# Recognizing a strand edge and a helical face on a Bilophila chaperone

This site on a type III secretion system chaperone from Bilophila poses a mixed chemical problem. Nonpolar helical side chains lie near acidic groups and an exposed strand edge, so a binder must cover hydrocarbon without leaving polar atoms short of partners.

Target sequence, possibly a single domain: MTAQELLQELGNVLGIKPQCGEAGTCRIFFDDDAVDFEAVDETFFLIAEVGSVPAGNREAVYARLLTANLFGAQTGGATLGLNEDKGIVVLHRALPLPSDYAPFEVALERFVKSLRYWKEWFALAASAPAAPSNEGAFVPGQGMMRV

Starting minibinder, 79 residues: MSAHDEIEVDDARVAELDPDEDGNRVFRVELLDTGRWYRVTYRSGNRIRIERLDGERPTETVFSFRVARAAGVLREASQ

Computed backbone of the complex, before any changes:
Amino acid sequence: MTAQELLQELGNVLGIKPQCGEAGTCRIFFDDDAVDFEAVDETFFLIAEVGSVPAGNREAVYARLLTANLFGAQTGGATLGLNEDKGIVVLHRALPLPSDYAPFEVALERFVKSLRYWKEWFALAASAPAAPSNEGAFVPGQGMMRV
Amino acid sequence: MSAHDEIEVDDARVAELDPDEDGNRVFRVELLDTGRWYRVTYRSGNRIRIERLDGERPTETVFSFRVARAAGVLREASQ
């Protein structure tokens, strides 16, 4: 399936319509959490803002992000990155095109769950120095921290 | 209880509930293998909310394609 076909099927499954802009980037809201979809050549990018780059405590925050990224263990196989130009932390994942719908859906579910965990983690980190009570990502299998 | 008959989709039981305070369509989904219950709300602005239920009370917002797909089948059938 092409990117357009994957998004069409996704919209059918969710009962919602993707919102696509002039540049061909599409957005879907999972409740209040937006995910952007962008096809570039044979790669389908999932992209979502997680939070703002912190004003302080950056060493601890960045060490936590690096730990989470190791083998994708606490990000559901996605990557946490810095967009310095916009001052934001972004969760992103590259998926192959063409793709069957089933593996795309599996990857997206993990991405949405990770997105929600990390948005909550950033919200709590901004209000307190201690780690969030639900340490780490969602439960992507045994041994991962729970939300 | 509900005026709507329940349907069964992929080992899930689904019913449409009365709309919420904002007029959003609301569905209840039971996953038969786990006995867990979910509420699916199609919020304004083309947004889907899924909440885990404890009895009739929502406890947390979650996401599951299995739950969304079950609600979507009844939603499309009852347009």

All structures and binding outcomes here come from computation, and none is a measurement. Each candidate is built on and compared with the baseline, the best design so far. Mutated residues are always the binder's, and the partners they touch are the target's.

## The helical face and the acidic loop

The first candidate combines Thr61 to His, Phe65 to Tyr and Arg69 to Phe. Thr61 grazes Asp31 and Arg116. Phe65 nestles among Leu10, Val13, Leu14, Glu105, Leu108 and Glu109, while Arg69 touches Val13 and forms a salt bridge with Glu105. Predicted affinity is far lower, and no reliable pose emerges. The lost charge or the added hydroxyl could contribute.

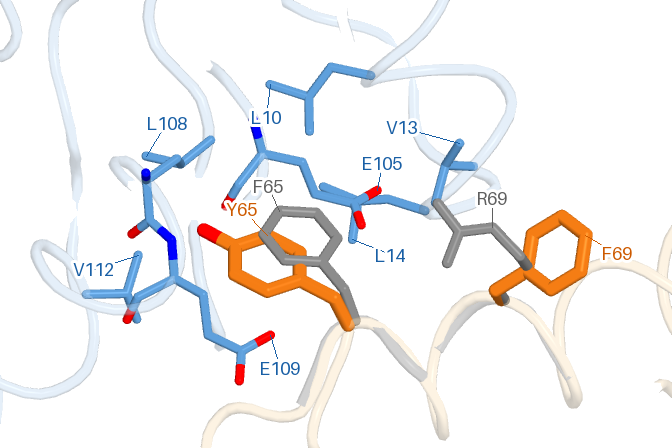
Phe65 to Tyr and Arg69 to Phe, overlaid on the earlier pose near Val13, Leu14 and Glu105, with old side chains gray, new ones orange and target residues blue. Only one of the repeated predictions is pictured each time, with dashes for its possible hydrogen bonds; only those that persist from model to model count as bonds in the text.

Next come Ile48 to Lys, Val62 to Phe and Arg69 to Met. Ile48 contacts Ile16 and pairs backbones with Asp31, Val62's backbone bonds to Arg116, and Arg69 pairs with Glu105. Computed binding drops steeply. The binder's placement is uncertain, but a charge beside nonpolar Ile16 is one plausible cost.

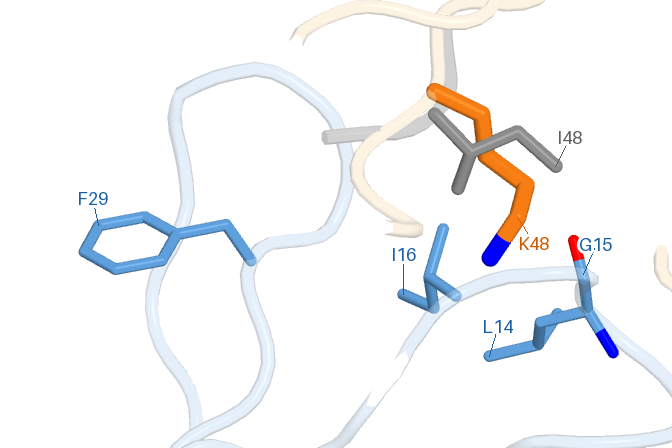
Ile48 to Lys, overlaid on the earlier pose near Leu14, Ile16 and Phe29.

Arg43 to Gln, Phe63 to Met and Phe65 to Tyr alter an arginine paired with Asp31 and Asp32, a ring against Leu14, Phe30 and Val112, and the ring between the target's helices. The candidate badly underperforms in silico. Gln43 manages only a hydrogen bond to Asp31, Met63 loses Leu14, and Tyr65 keeps its packing but loses a backbone bond to Glu109. The damage may be shared.

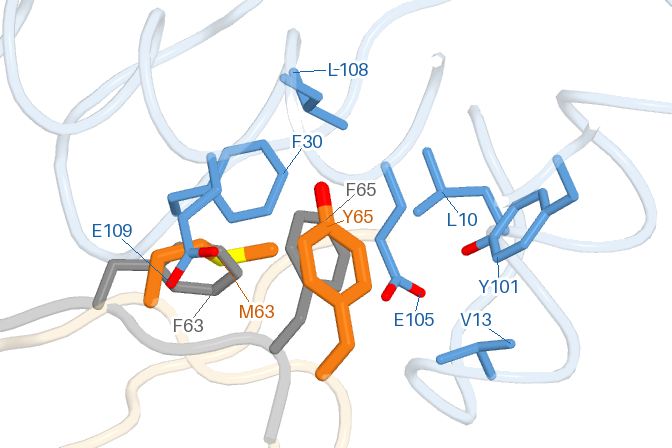
Phe65 to Tyr and Phe63 to Met, with Leu10, Val13, Phe30 and Glu109.

Arg49 to Pro replaces a salt-bridge partner of Asp31, and Phe63 to Gly removes the ring against Leu14, Phe30 and Val112. The pair is predicted to destabilize the complex severely. The pose shifts, Pro49 makes no lasting contact, Gly63 scarcely reaches the target, and the binder's Arg43 loses its salt bridges. Glycine probably leaves a gap, and proline lacks the amide hydrogen used in strand pairing.

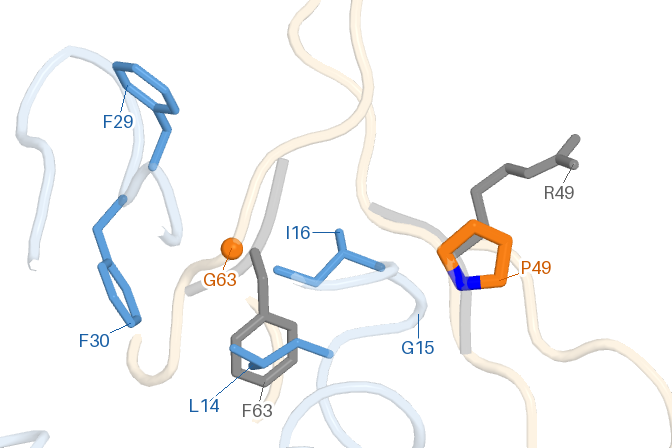
Phe63 to Gly and Arg49 to Pro near Leu14, Phe29 and Phe30, with the old binder overlaid on the new pose.

Another candidate carries Asn46 to Tyr, Arg49 to Lys and Phe65 to Lys. Asn46 lies against Ile16 and Lys17, Arg49 pairs with Asp31, and Phe65 occupies the largely nonpolar helical pocket. Computed binding falls sharply, without a dependable pose. Burying lysine among leucines would be costly, even with glutamates nearby.

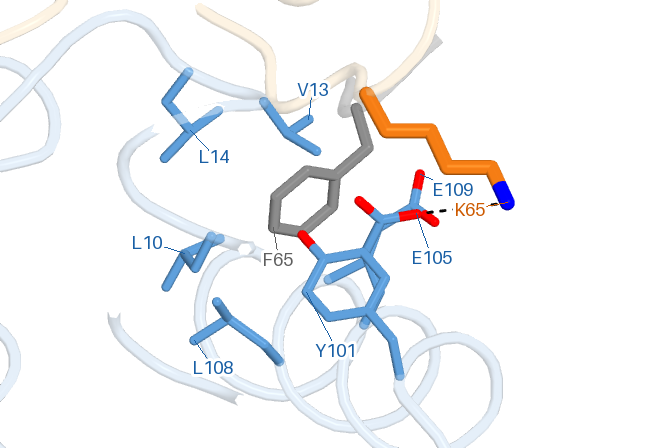
Phe65 to Lys, with Leu10, Leu14, Glu105 and Leu108.

Glu60 to Val changes a residue with no steady partner, and Arg69 to His changes the one spanning Val13 and Glu105. Predicted affinity is much lower. Val60 stays disengaged, while His69 keeps Val13 but loses the salt bridge, and the binder's Ile48 leaves Ile16. Histidine, shorter and mostly neutral, seems a poor partner for the glutamate.

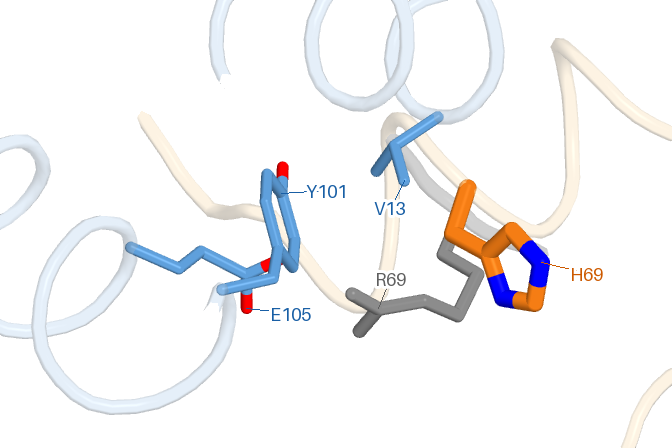
Arg69 to His, with Val13, Tyr101 and Glu105.

## The strand edge and its flanks

Gly45 to Pro alters a loop residue without lasting contacts, and Arg75 to Lys alters a donor to the Gly15 backbone. This candidate outperforms the baseline in silico, and both mutations are carried forward. Lys75 retains the bond, and Pro45 pairs backbones with Lys17. The binder's Asn46 moves from Ile16 and Lys17 to Pro18 and Gln19, and its Tyr42 gains packing on Leu14. Proline may stiffen the loop in a useful shape, though neither mutation is tested alone.

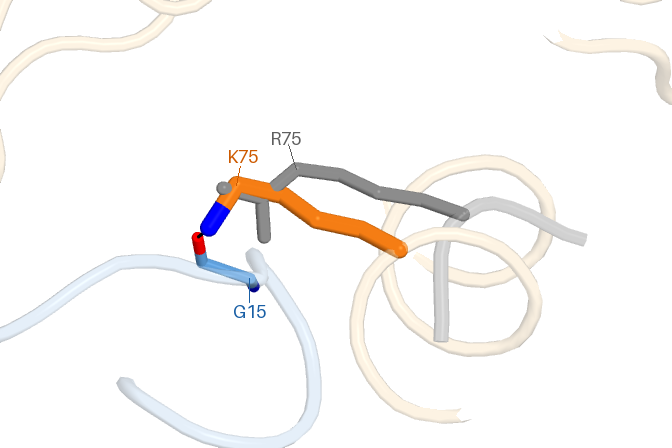
Arg75 to Lys, with Gly15.

Ile48 now pairs backbones with Phe29 and Asp31, and Phe65 still fills the helical pocket. Ile48 to Val with Phe65 to Leu is predicted to diminish binding greatly. Val48 preserves the pairing, but Leu65 loses Leu10, Val13 and Leu108, and the binder's Phe63 slips off Leu14. Leucine appears too small for the pocket.

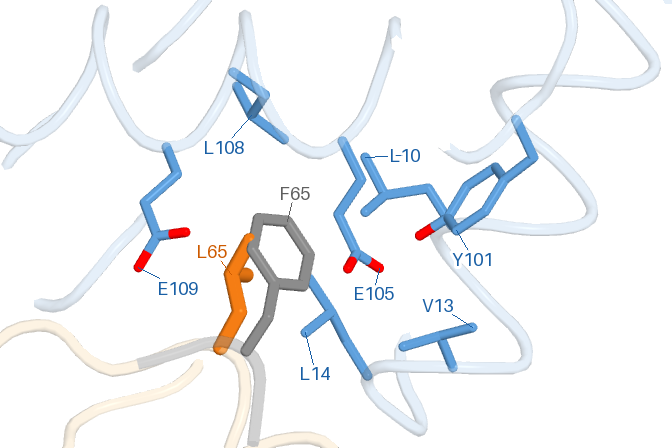
Phe65 to Leu, with Leu10, Val13, Leu14 and Leu108.

Arg47 to Tyr and Arg69 to Glu act on separate charge pairs. Arg47 lies on Phe29, bonds to the Asp31 backbone and pairs with Asp32, while Arg69 pairs with Glu105. Computed binding plunges, and the complex cannot be modelled with confidence. Glu69 would presumably repel Glu105.

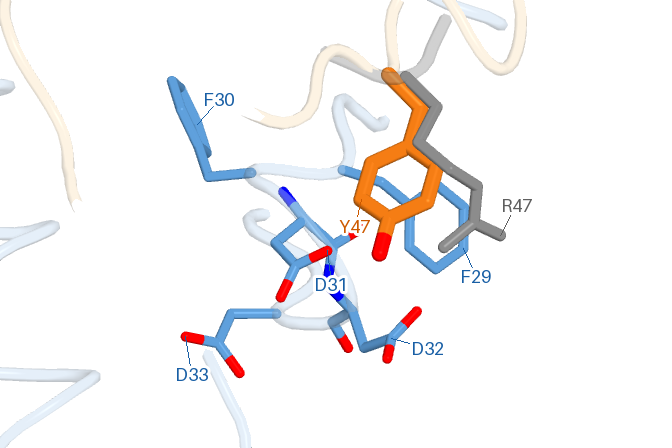
Arg47 to Tyr, overlaid on the earlier pose near Phe29, Asp31 and Asp32.

The following candidate has Glu30 to Gln, Arg43 to Leu and Thr61 to Arg. The binder's Glu30 has no steady partner, Arg43 pairs with Asp32, and Thr61 rests on Asp31. It underperforms in silico by a wide margin. None of the new residues holds a contact, and the binder's Phe65 loses its backbone bond to Glu109. The contacts do not identify a single cause.

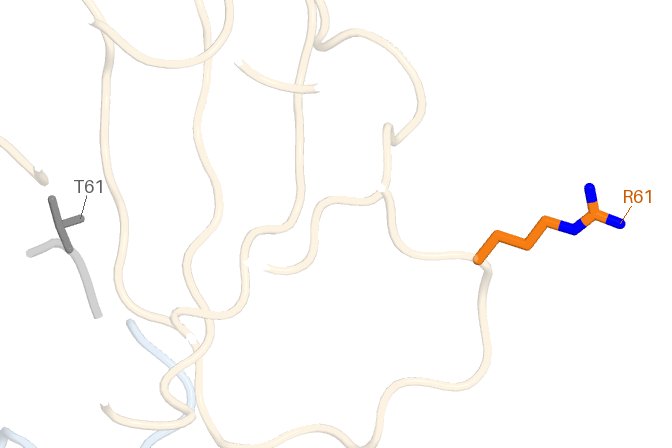
Thr61 to Arg, with the old binder overlaid on the new pose and no target residue near enough to draw.

Asn46 to Leu is joined by Ser64 to Phe. Asn46 touches Pro18 and hydrogen-bonds with Gln19 and the backbones of Arg27 and Phe29, whereas Ser64 just brushes Glu109. Predicted affinity is far lower. Phe64 reaches Lys113, but Leu46 retains only Gln19 packing and the Phe29 backbone bond. Leucine has no side-chain amide, so the lost polar network is a likely cost.

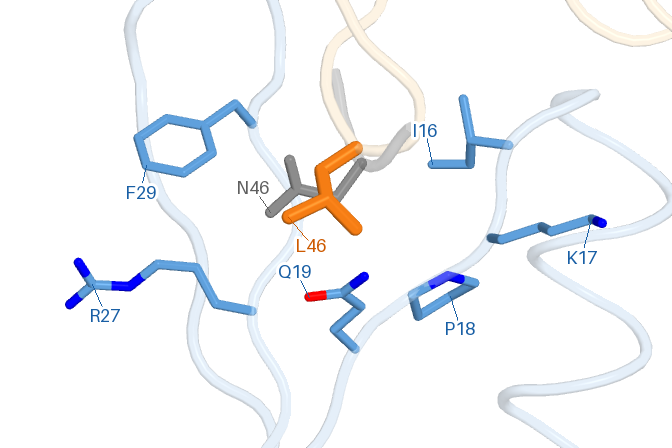
Asn46 to Leu, with Pro18, Gln19, Arg27 and Phe29.

## The binder's helix and neighboring strands

Val62 to Asn, Phe65 to Tyr and Glu76 to Gln change a residue grazing Arg116, the pocket ring and a residue without steady contacts. Computed binding goes down. Asn62 remains peripheral and Gln76 bonds to the Asn12 backbone, but Tyr65 loses Leu10 and Val13. The binder's Arg47 also loses its salt bridge, and its Glu60 approaches the target's like-charged Glu120. These losses may outweigh the gains.

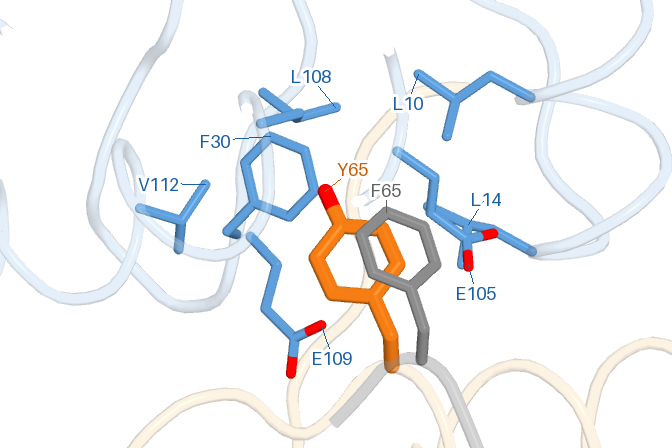
Phe65 to Tyr, with Leu10, Leu14, Glu105 and Leu108.

Ile48 to Thr, Ala68 to Ser and Lys75 to Glu come together. Ile48 pairs with the target's strand edge, Ala68 skims Val13 and Leu14, and Lys75 bonds to the Gly15 backbone. The set is predicted to destabilize the complex greatly and yields no trustworthy pose. Hydroxyls may suit the nonpolar surroundings poorly, and glutamate cannot replace lysine as a donor.

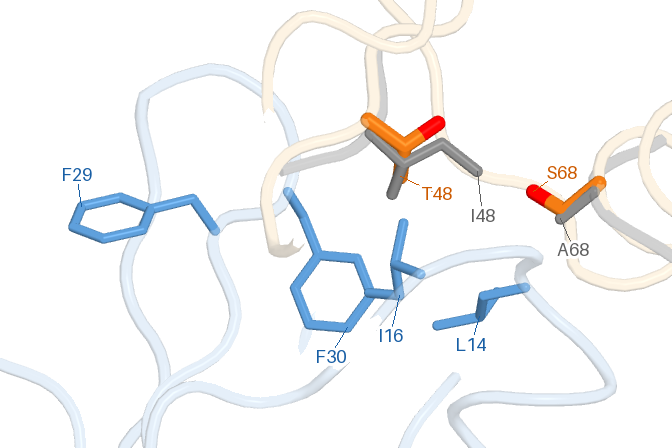
Ile48 to Thr and Ala68 to Ser, with Leu14, Ile16 and Phe30.

Pro45 to Trp, Asn46 to His and Arg47 to His rewrite the stretch that binds Lys17, Gln19, Arg27, Phe29, Asp31 and Asp32. The candidate strongly underperforms in silico. Trp45 and His46 settle on Ile16, and His47 keeps only the Asp31 backbone bond. The rings probably disturb the alignment that the hydrogen bonds require.

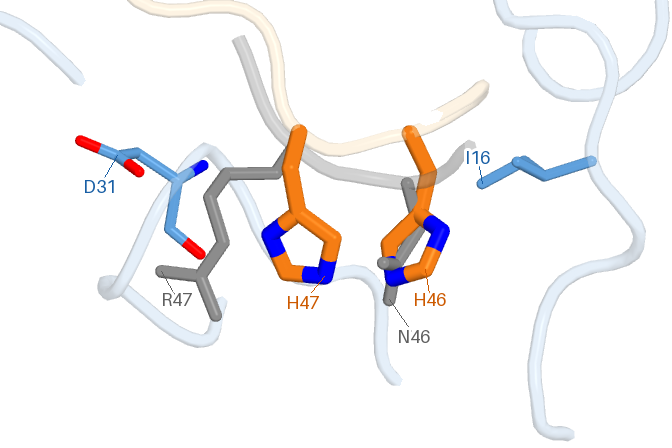
Asn46 to His and Arg47 to His near Ile16 and Asp31, with the old binder overlaid on the new pose.

In Ile48 to Ala, Arg49 to Ser and Thr61 to Ile, all the original residues contact Asp31, with Ile48 also bonding to Phe29. Predicted affinity falls a long way. Ala48 keeps the backbone pairing, Ser49 hydrogen-bonds to Asp31 and Ile61 rests against it, while the binder's Phe63 loses Leu14. Reduced bulk may loosen the packing, though the contacts explain little of so large a fall.

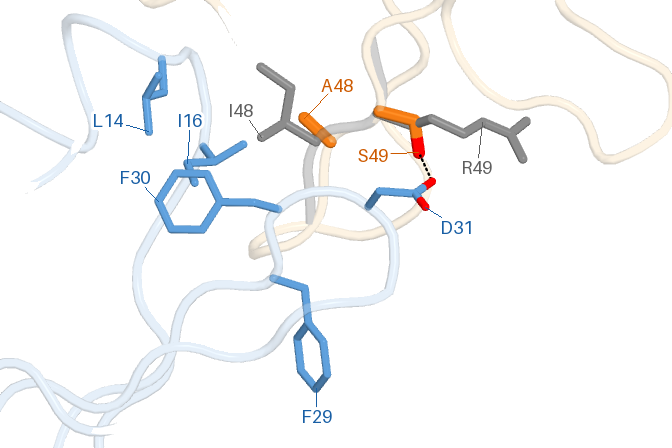
Ile48 to Ala and Arg49 to Ser, with Leu14, Phe29, Phe30 and Asp31.

Arg43 to Leu and Thr61 to Arg return, now with Gly72 to Asn. Arg43 pairs with Asp32, Thr61 touches Asp31, and Gly72 only grazes Val13, Leu14 and Gly15. The combination is predicted to boost binding and becomes the baseline. Leu43 makes no steady contact, but Arg61 and the binder's Arg49 each form salt bridges with Asp31 and Asp32. Asn72 bonds to the Asn12 and Val13 backbones, plausibly capping the end of that target helix. Since the other two mutations fared poorly alongside Glu30 to Gln, the difference could reflect adding Asn72, keeping the binder's Glu30, or both.

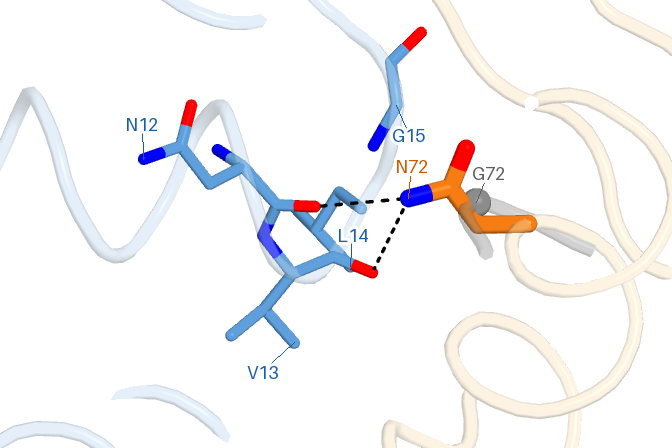
Gly72 to Asn, with Asn12, Val13, Leu14 and Gly15.

## The rim of the site

Pro45 to Val, Phe63 to Tyr and Arg69 to Gln affect the backbone link to Lys17, the ring against Leu14, Phe30 and Val112, and the partner of Glu105. Predicted affinity is lower. Val45 keeps its bond. Tyr63 gains Lys113, Arg116 and a hydrogen bond to Asp33 but leaves Leu14, and Gln69 forfeits the salt bridge. The new polar contacts apparently do not repay the losses.

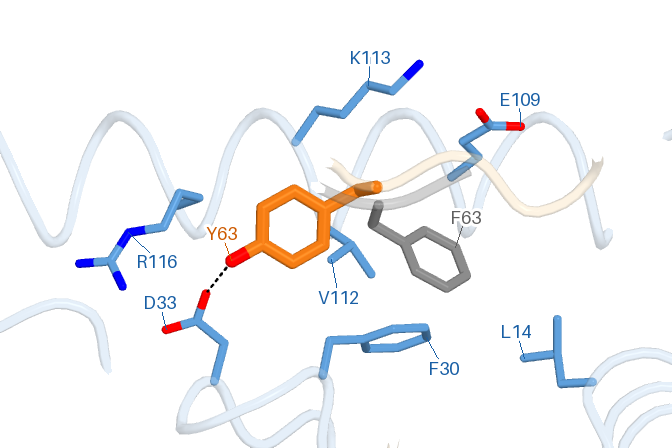
Phe63 to Tyr, with Leu14, Phe30, Asp33 and Arg116.

Arg49 to Met and Lys75 to Glu replace the residues that engage Asp31 and Asp32 and the Gly15 backbone, respectively. Computed binding goes down sharply. Met49 touches Asp31 without any salt bridge, and Glu75 has no lasting partner. Losing positive charge probably matters against this acidic surface.

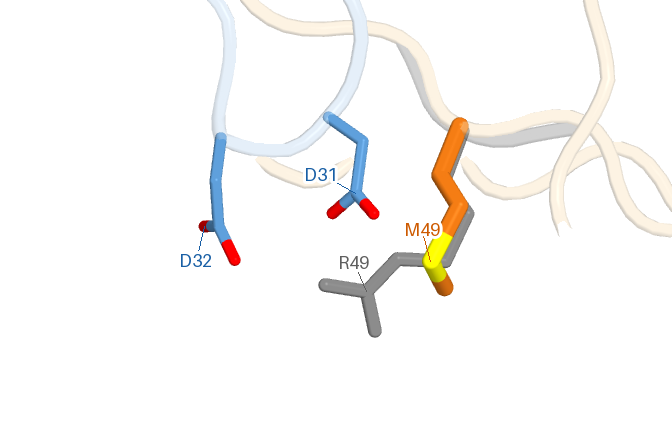
Arg49 to Met, with Asp31 and Asp32.

A further candidate carries Pro45 to His, Arg47 to Phe and Arg69 to Leu. Pro45 bonds to Lys17, Arg47 contacts Phe29 and the Asp31 backbone, and Arg69 spans Val13 and Glu105. These mutations are predicted to diminish binding substantially. His45 keeps its bond, but Phe47 and Leu69 offer only packing, and the binder's Arg49 and Asn72 release Asp32 and the Val13 backbone. Nonpolar contact seems insufficient to replace the arginines' polar interactions.

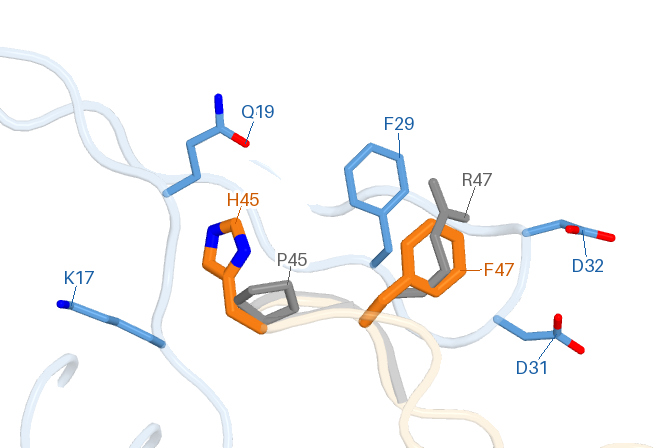
Arg47 to Phe and Pro45 to His, with Lys17, Phe29 and Asp31.

## What the site asks of a binder

The best design carries Arg43 to Leu, Gly45 to Pro, Thr61 to Arg, Gly72 to Asn and Arg75 to Lys. It far outperforms the starting design in silico, with a confidently modelled interface.

Final sequence: MSAHDEIEVDDARVAELDPDEDGNRVFRVELLDTGRWYRVTYLSPNRIRIERLDGERPTERVFSFRVARAANVLKEASQ

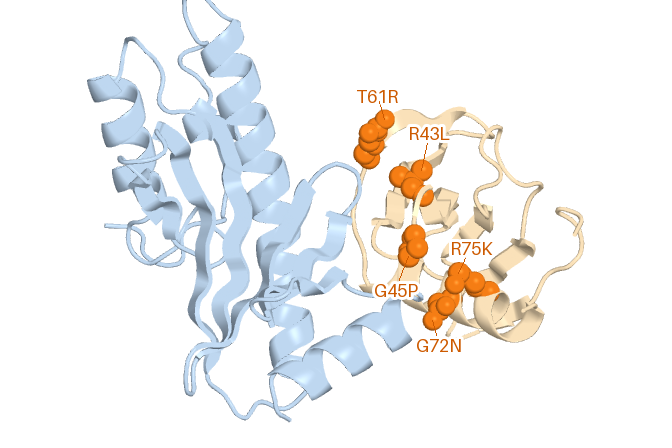
The whole final complex, with the target pale blue, the binder pale orange and side chains that differ from the start as orange spheres.

Because mutations come in groups, preferences at single positions are inferences. The predictions favor phenylalanine at binder positions 63 and 65, covering the target's nonpolar surface around Leu14. Along the strand edge they favor Pro45, a hydrogen-bonding amide at Asn46 and a bulky nonpolar Ile48, with backbones paired to the target's Lys17, Phe29 and Asp31.

Around that core, they favor arginines at binder positions 47, 49 and 61 beside the target's Asp31 and Asp32, and at 69 opposite Glu105. The binder's Tyr42, Asn72 and Lys75 supply hydrogen bonds to the target backbone from Asn12 to Gly15. The changes to avoid, by these predictions, are shrinking the core side chains or making them polar, disrupting the Asn46 network, removing the charge at 69, and placing an acid at 69 or 75.